A binder to this site has a mixed chemical problem to solve: it must cover exposed aromatic and aliphatic side chains while giving the charged groups among them either a partner or access to water. The target is a bacterial protein containing a polymerase nucleotidyl transferase domain, and the binder is an antibody Fv, numbered sequentially along each chain.

Target: MRKEEVLALLRSRWPELCALGVAELYLFGSLARGEARPRSDVDLLVAFATPPGFEGYWRVKEFLESLLGRPVDLVMKGALKPWAVSEVLGEAVRVA

Starting Fv: VH: EVTLKESGPALVKPTQTLTLTCTFSGFSADDSKVPPGWIRQPPGKALEWLANISWKAWKDYNPSLKNRLTISKDTSKNQVVLTMTNMDPVDTATYYCARIKFFRIDVWGQGTMVTVSS VL: DIQMTQSPSSLSASVGDRVTITCLASEDIMFELAWYQQKPGKAPKLLIYARGNRPSGVPSRFSGSGSGTDYTLTISSLQPEDFATYYCQQPRYDPITFGGGTKVEIK

Predicted complex (target, then binder):
């Protein structure tokens, strides 16, 4: 699945993601760089409007995996280590 | 498939500097967090994180060992190098090269046993 | 530093038993907890991350639960190949820290 296809799918379902508590969503990793292999995981960075707990995190992860039909590596923006921040955000593409 | 292999001396005398090299292969464009980092395990004891280096060469060290550790990378050789100064018998451990991702450590080398003794 | 306390330190169980291992963090780690299996002479292997994520290839008998400071690894039906030491790990706060391990022995 190409970067543009992933972004289009995510953007088309943005209201549902917001209803699940998502405030920001970013594509990063190989898909964002245009370097994805056919079986690559989708790397997504998420920020929630309020802290989600495990249940809120898991609901979004399951929704995204169902929508995209492949594994999602869903990383909370607040979990980025200082050494990763500039590298991840420097390649990230905001969904909405 | 990413693979990791540690190399270095099996025996180091007290006060000497340990140098360990991790050679990684199976390059994947999927990895935003390469190169790998280092974790050690004393015999029969818990794992201890030592250091990470980022793709842009940001370095992160265990604060308790910061003054003794240096991590670097050589992208032309696909290698990450750890040095640890002033070795002591308590530093006897298996040293692992590992890929440290968000939330998890998903790839480990086989480990190399380093004994510090006279 | 976040101290990770595992219990029990060791246990013996029979094939088919349900086994639970607990991990207590000294502070709230917000479900960011991983579990590793280590067999003698081998590197650790990731079993569970972010409390409930099971990587591809990990048998479904392994599951994680818990929240805040209290976390549990469950093996729903112990198999002979599950003889190993299990470690929990928090990646939330630096330095990354591990539990002391739980050795599971098969009767």
């Amino acid at each position: 699945m190409r970067k543009e296809e992933v972004l289009a799918l995510l953007r088309s379902r943005w209201p549902e993601l917001c209803a699940l508590g998502v405030a920001e969503l970013y594509l990063f990793g190989s898909l964002a760089r245009g370097e994805a292999r056919p079986r690559s995981d989708v790397d997504l960075l998420v920020a929630f409007a309020t802290p989600p707990g495990f249940e809120g995190y898991w609901r979004v992860k399951e929704f995204l995996e169902s929508l995209l039909g492949r594994p999602v590596d869903l990383v909370m923006k607040g979990a980025l280590k200082p050494w990763a921040v500039s590298e991840v955000l420097g390649e990230a593409v905001r969904v909405a | 498939e990413v693979t990791l292999k540690e190399s270095g001396p099996a025996l180091v005398k007290p006060t000497q500097t340990l140098t360990l090299t991790c050679t990684f292969s199976g390059f994947s464009a999927d990895d935003s967090k390469v190169p790998p980092g280092w974790i050690r395990q004393p015999p029969g004891k818990a794992l201890e994180w030592l250091a990470n280096i980022s793709w842009k060469a940001w370095k992160d060290y265990n604060p308790s060992l910061k003054n003794r550790l240096t991590i670097s990378k050589d992208t032309s050789k696909n290698q990450v190098v750890l040095t640890m100064t002033n070795m002591d018998p308590v530093d006897t451990a298996t040293y692992y090269c590992a890929r440290i991702k968000f939330f998890r450590i998903d790839v480990w080398g086989q480990g190399t046993m380093v004994t510090v003794s006279s | 530093d976040i101290q990770m306390t595992q219990s029990p330190s060791s246990l013996s169980a029979s094939v088919g038993d349900r086994v639970t291992i607990t991990c207590l963090a000294s502070e709230d780690i917000m479900f960011e907890l991983a579990w590793y299996q280590q067999k003698p002479g081998k590197a650790p292997k990731l079993l569970i991350y972010a409390r409930g994520n099971r990587p591809s290839g990990v048998p479904s008998r392994f599951s994680g639960s818990g929240s805040g400071t209290d976390y549990t690894l469950t093996i729903s039906s112990l198999q002979p190949e599950d003889f190993a030491t299990y470690y929990c790990q928090q990646p939330r706060y630096d330095p990354i820290t591990f539990g002391g391990g739980t050795k599971v022995e098969i009767k």

All structures and binding changes here are computed, not measured.

In the starting model, CDR-H3 lies against a hydrophobic patch around target V75 and forms salt bridges with target D73. CDR-H2 meets target W83 and E87, while the light chain covers the helix carrying target F54, Y57 and W58. Each variant is compared with the incumbent, the best design so far.

## Heavy S54K

If we introduce heavy S54K, we see far looser predicted binding. The serine, in CDR-H2, hydrogen-bonds to target E87. Lysine could in principle pair with that carboxylate, but the variant cannot be placed reliably on the target, so crowding by the longer side chain is only a guess. The starting design stays.

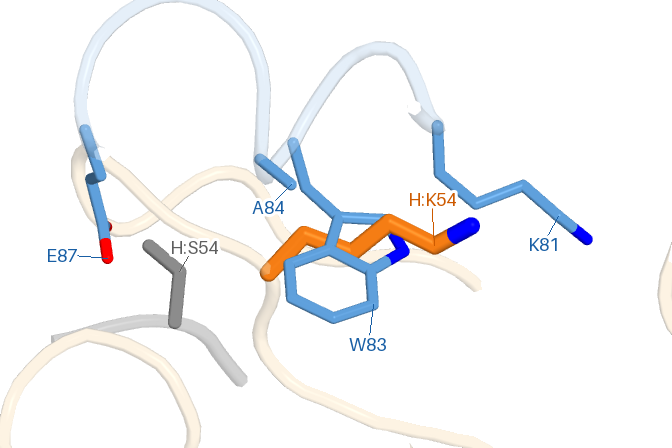
Heavy S54K laid onto the earlier pose, with the old side chain gray, the new one orange, and target K81, W83, A84 and E87 blue. Only one of the repeated predictions is pictured each time, with dashes for its possible hydrogen bonds; a bond that most other predictions lack is treated as absent in the text.

## Heavy W58Y

The heavy W58Y variant shows better predicted binding and becomes the incumbent. Either ring at this CDR-H2 position rests against target W83. Tyrosine is smaller and adds a hydroxyl, but the contacts do not explain the gain.

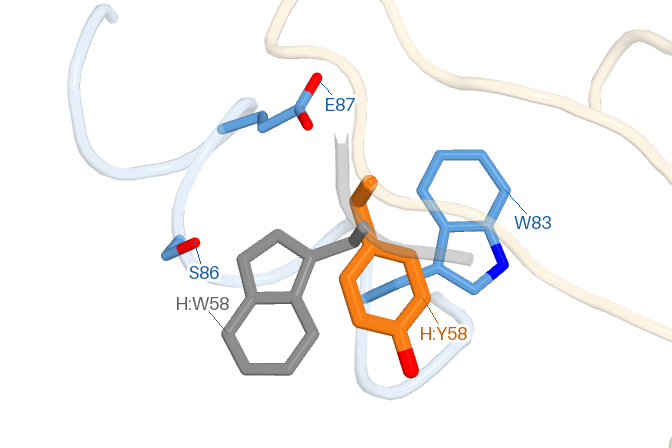
Heavy W58Y beside target W83, S86 and E87.

## Heavy A29G

In the heavy A29G variant, modelled recognition about equals that of the incumbent, so alanine stays. This CDR-H1 residue touches target R33 and E35 in the starting model, but has no stable contact in the incumbent or as glycine. Its methyl group seems dispensable.

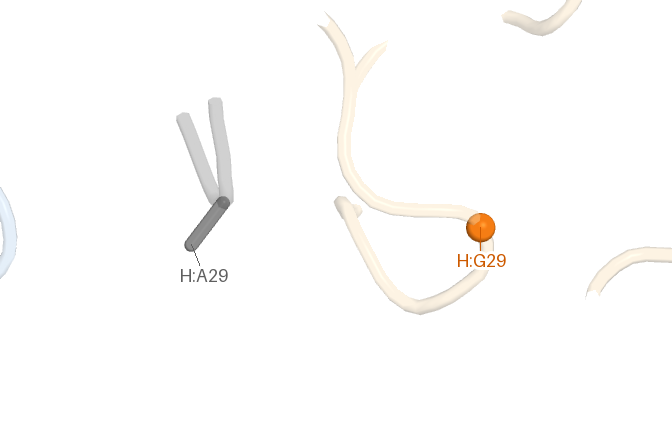
Heavy A29G, with the old binder laid onto the new pose and no target residue near enough to draw.

## Heavy F103Y

With heavy F103Y, computed recognition is better, and the mutation is carried forward. The phenylalanine in CDR-H3 leans on target Y57. Tyrosine instead lies against target V75 and A79 and hydrogen-bonds to the backbone of target M76. The gain plausibly comes from adding a polar anchor while still burying a ring.

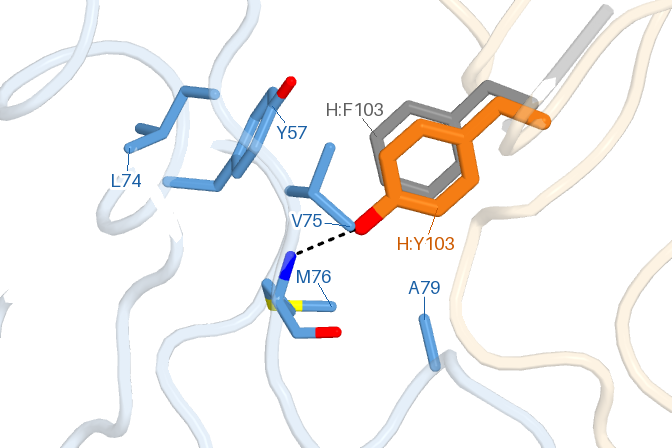
Heavy F103Y among target Y57, L74, V75, M76 and A79.

## Light R51V

Light R51V sends predicted affinity down, and the incumbent stands. Both side chains touch target F54 from CDR-L2, though the short, branched valine may cover that surface less well. Backbone hydrogen bonds gained from heavy W55 and K56 to target E87 do not make up the loss.

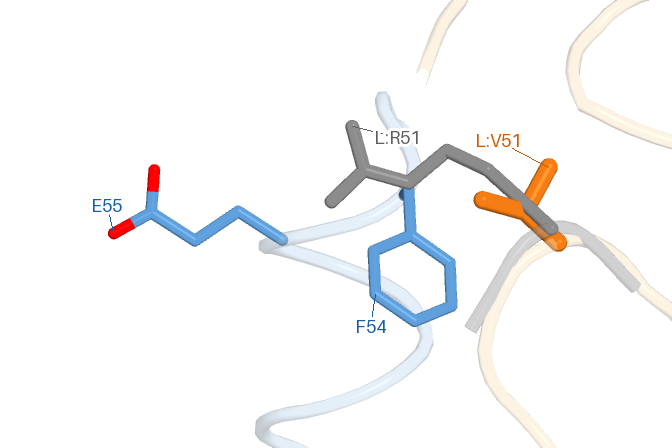
Light R51V near target F54 and E55.

## Light F31Y

Light F31Y renders the modelled binder far less sticky and is dropped. The phenylalanine in CDR-L1 nestles against target G53, F54, Y57 and M76. Tyrosine keeps those neighbours, and heavy K56 gains a backbone hydrogen bond to target E87, so the contacts leave the loss unexplained. Perhaps the hydroxyl gives up water without finding a partner.

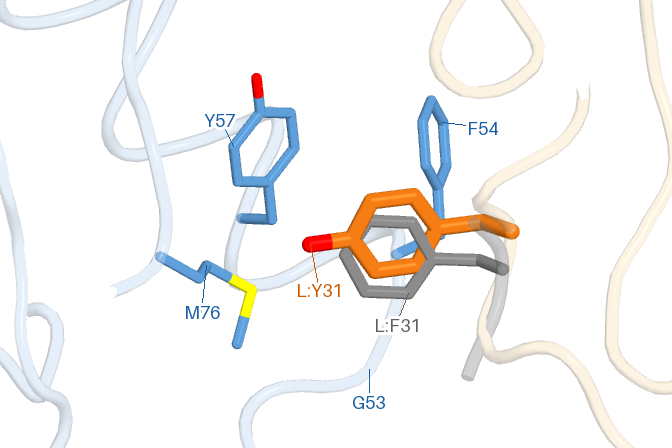
Light F31Y with target G53, F54, Y57 and M76.

## Light F31V

If we introduce light F31V, we can expect far looser binding, so phenylalanine stays. Valine reaches only target F54, giving up G53, Y57 and M76. It probably leaves too much of the patch uncovered, despite a new contact between light R92 and target A79.

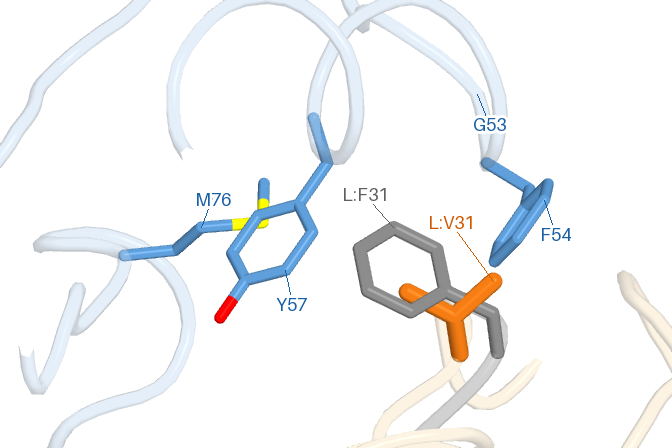
Light F31V with target G53, F54, Y57 and M76.

## Heavy Y58W

The heavy Y58W variant shows essentially unchanged predicted binding, and tyrosine is kept. Either ring meets target W83. Elsewhere, heavy F102 picks up target A84, while packing is lost between heavy K33 and target R33 and between light D94 and target K81. With heavy Y103 now present, this reversion costs nothing evident, so tyrosine's earlier advantage may depend on its background.

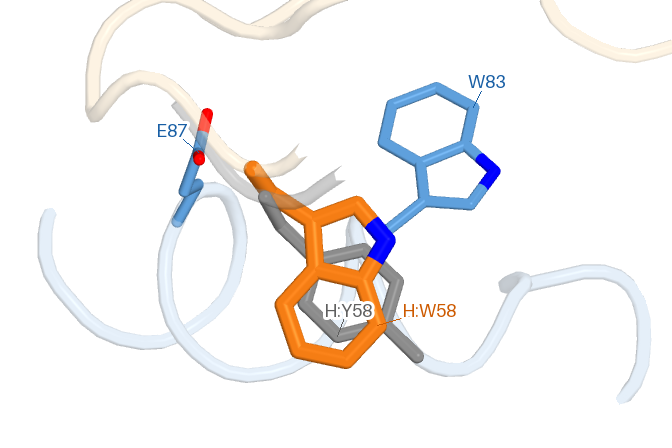
Heavy Y58W beside target W83 and E87.

## Heavy Y58F

In the heavy Y58F variant, computed recognition is on a par with the incumbent, which stays. Phenylalanine sits against target W83 as tyrosine does, suggesting that the hydroxyl contributes little here.

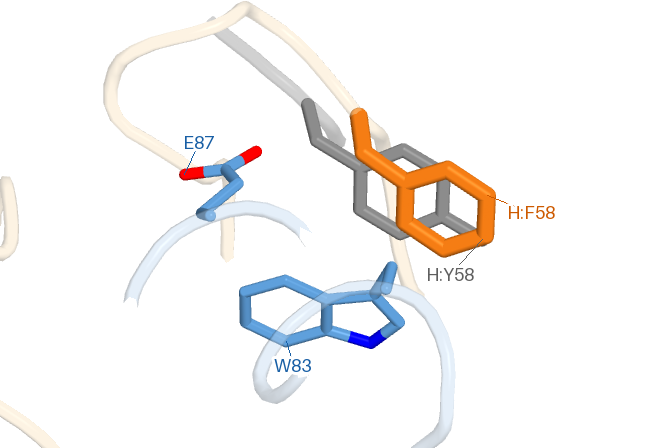
Heavy Y58F beside target W83 and E87.

## Heavy S54H

With heavy S54H, modelled recognition is poorer, and serine is retained. In the incumbent, serine both touches target W83 and hydrogen-bonds to target E87. Histidine keeps the packing but loses the bond, probably because its bulkier ring cannot put a donor in the same place.

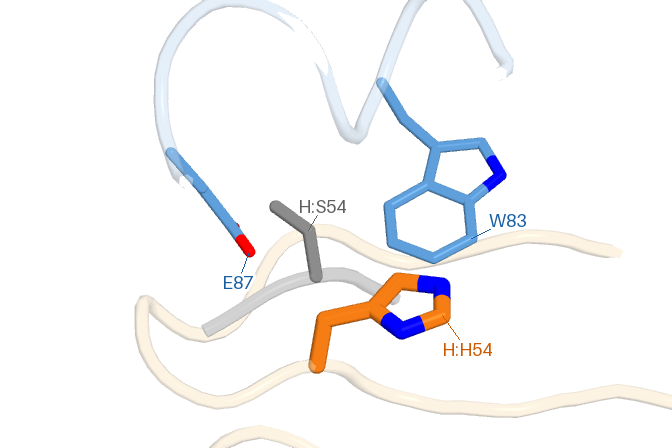
Heavy S54H near target W83 and E87.

## Heavy D31L

Heavy D31L leaves predicted affinity about flat and is not adopted. Neither residue at this CDR-H1 position engages the target consistently. Heavy F27 gains contact with target R37, and heavy W55 and K56 gain backbone hydrogen bonds to target E87, all without evident benefit.

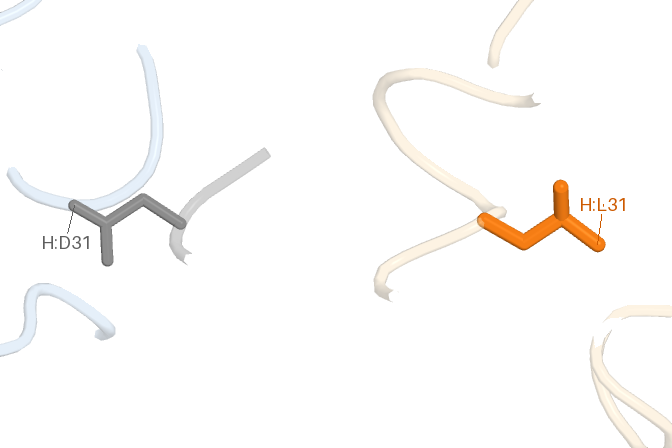
Heavy D31L, with the old binder laid onto the new pose and no target residue near enough to draw.

## Heavy R104N

Heavy R104N makes the binder less sticky in the prediction, so arginine stays. From CDR-H3, it forms a salt bridge with target D73. The shorter, neutral asparagine finds no lasting partner, and the missing charge pair is the likely cost.

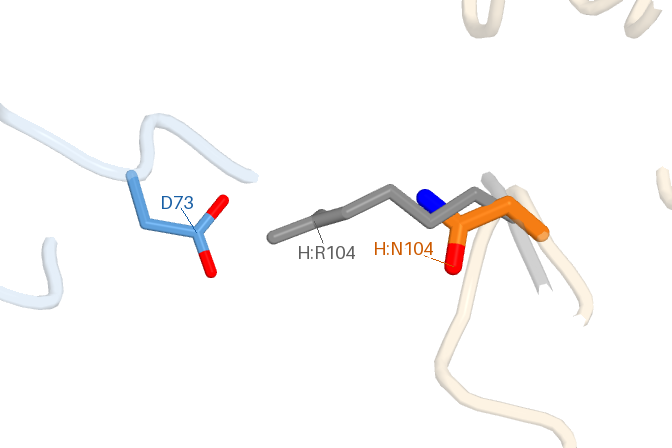
Heavy R104N with target D73.

## Light F31N

Introducing light F31N gives far looser computed binding, and the incumbent holds. Asparagine only grazes target G53 and F54 and loses Y57 and M76, as might be expected of a small amide on a nonpolar surface. New contacts from heavy K56 to target E87 and heavy F102 to target A84 do not compensate.

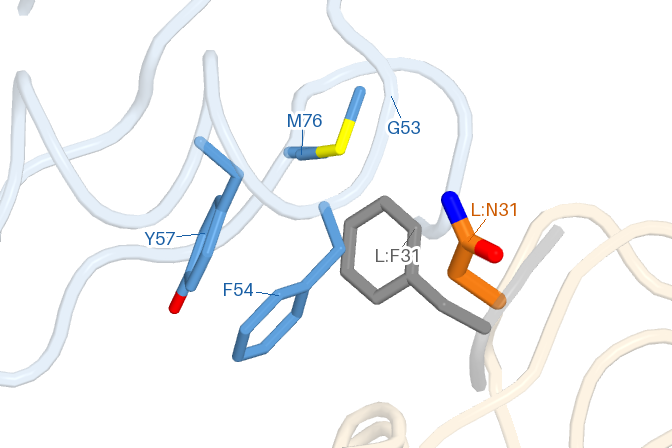
Light F31N with target G53, F54, Y57 and M76.

## Heavy S54R

The heavy S54R variant shows poorer predicted binding and is set aside. Arginine lies against target W83 and E87, replacing serine's hydrogen bond to E87 with a salt bridge, but heavy Y58 loses its contact with target W83. Taken with lysine and histidine, this suggests that bulk here costs more than a complementary charge repays.

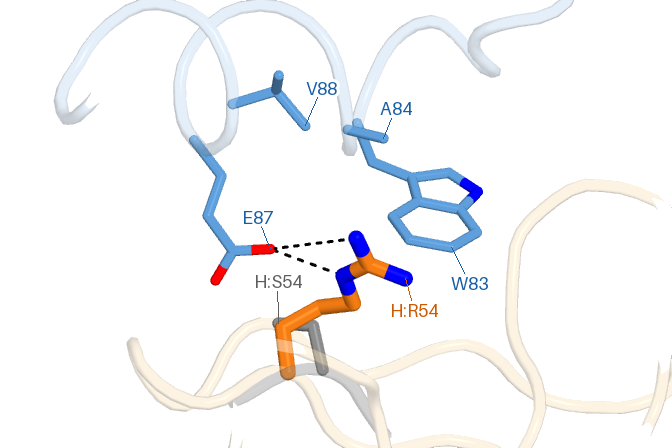
Heavy S54R among target W83, A84, E87 and V88.

## Light R51F

In the light R51F variant, predicted recognition improves over the incumbent, and the mutation is kept. Where arginine touches target F54, phenylalanine settles against target Y57 and M76 and makes a backbone hydrogen bond with target W58.

The surroundings shift too. Light F31 leaves target Y57, which gains a hydrogen bond from light N53. Heavy Y103 trades its contacts with target M76 and A79 for a hydrogen bond to target D73, and heavy K56 gains a backbone bond to target E87. The new ring probably suits this hydrophobic surface, though its direct effect cannot be separated from the rearrangement.

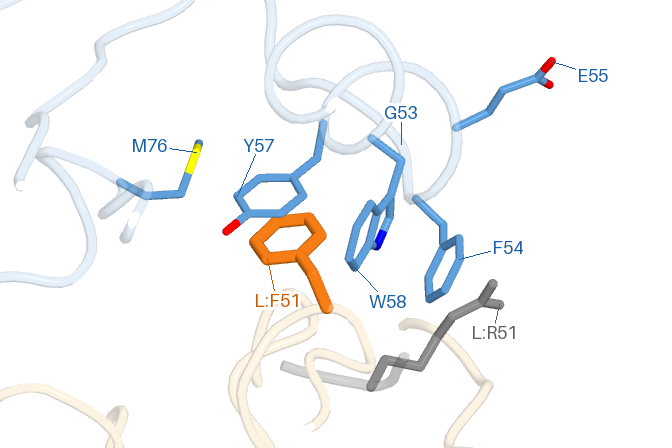
Light R51F with target G53, F54, E55, Y57, W58 and M76.

## The resulting interface

The best design is heavy W58Y + heavy F103Y + light R51F. It is predicted to bind far better than the start, with a confidently modelled interface.

Final Fv: VH: EVTLKESGPALVKPTQTLTLTCTFSGFSADDSKVPPGWIRQPPGKALEWLANISWKAYKDYNPSLKNRLTISKDTSKNQVVLTMTNMDPVDTATYYCARIKFYRIDVWGQGTMVTVSS VL: DIQMTQSPSSLSASVGDRVTITCLASEDIMFELAWYQQKPGKAPKLLIYAFGNRPSGVPSRFSGSGSGTDYTLTISSLQPEDFATYYCQQPRYDPITFGGGTKVEIK

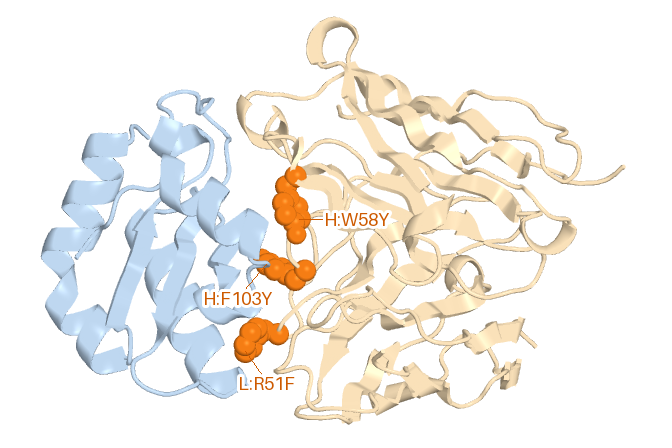
The whole final complex, target pale blue and binder pale orange, with heavy W58Y + heavy F103Y + light R51F as orange spheres.

The predictions favor aromatic cover for the target surface spanning G53, F54, Y57 and M76, with phenylalanine at light 31 and 51. Valine serves neither position, and light 31 is so demanding that even tyrosine brings a large loss. In CDR-H3 they favor tyrosine at heavy 103, which can both pack and hydrogen-bond, and arginine at heavy 104 opposite target D73. Heavy F102 on the patch around target V75 and light D94 paired with target K81 also feature in the modelled interface, though neither is varied here.

Beside target W83 and E87, the preference is for a small hydrogen-bonding serine at heavy 54, while heavy 58 accepts any of the aromatic rings tried once heavy Y103 is present. Heavy 29 and 31 appear tolerant. The changes to avoid are shrinking or adding polarity at light 31, removing the salt bridge at heavy 104, and enlarging heavy 54, even with a charge that complements the target.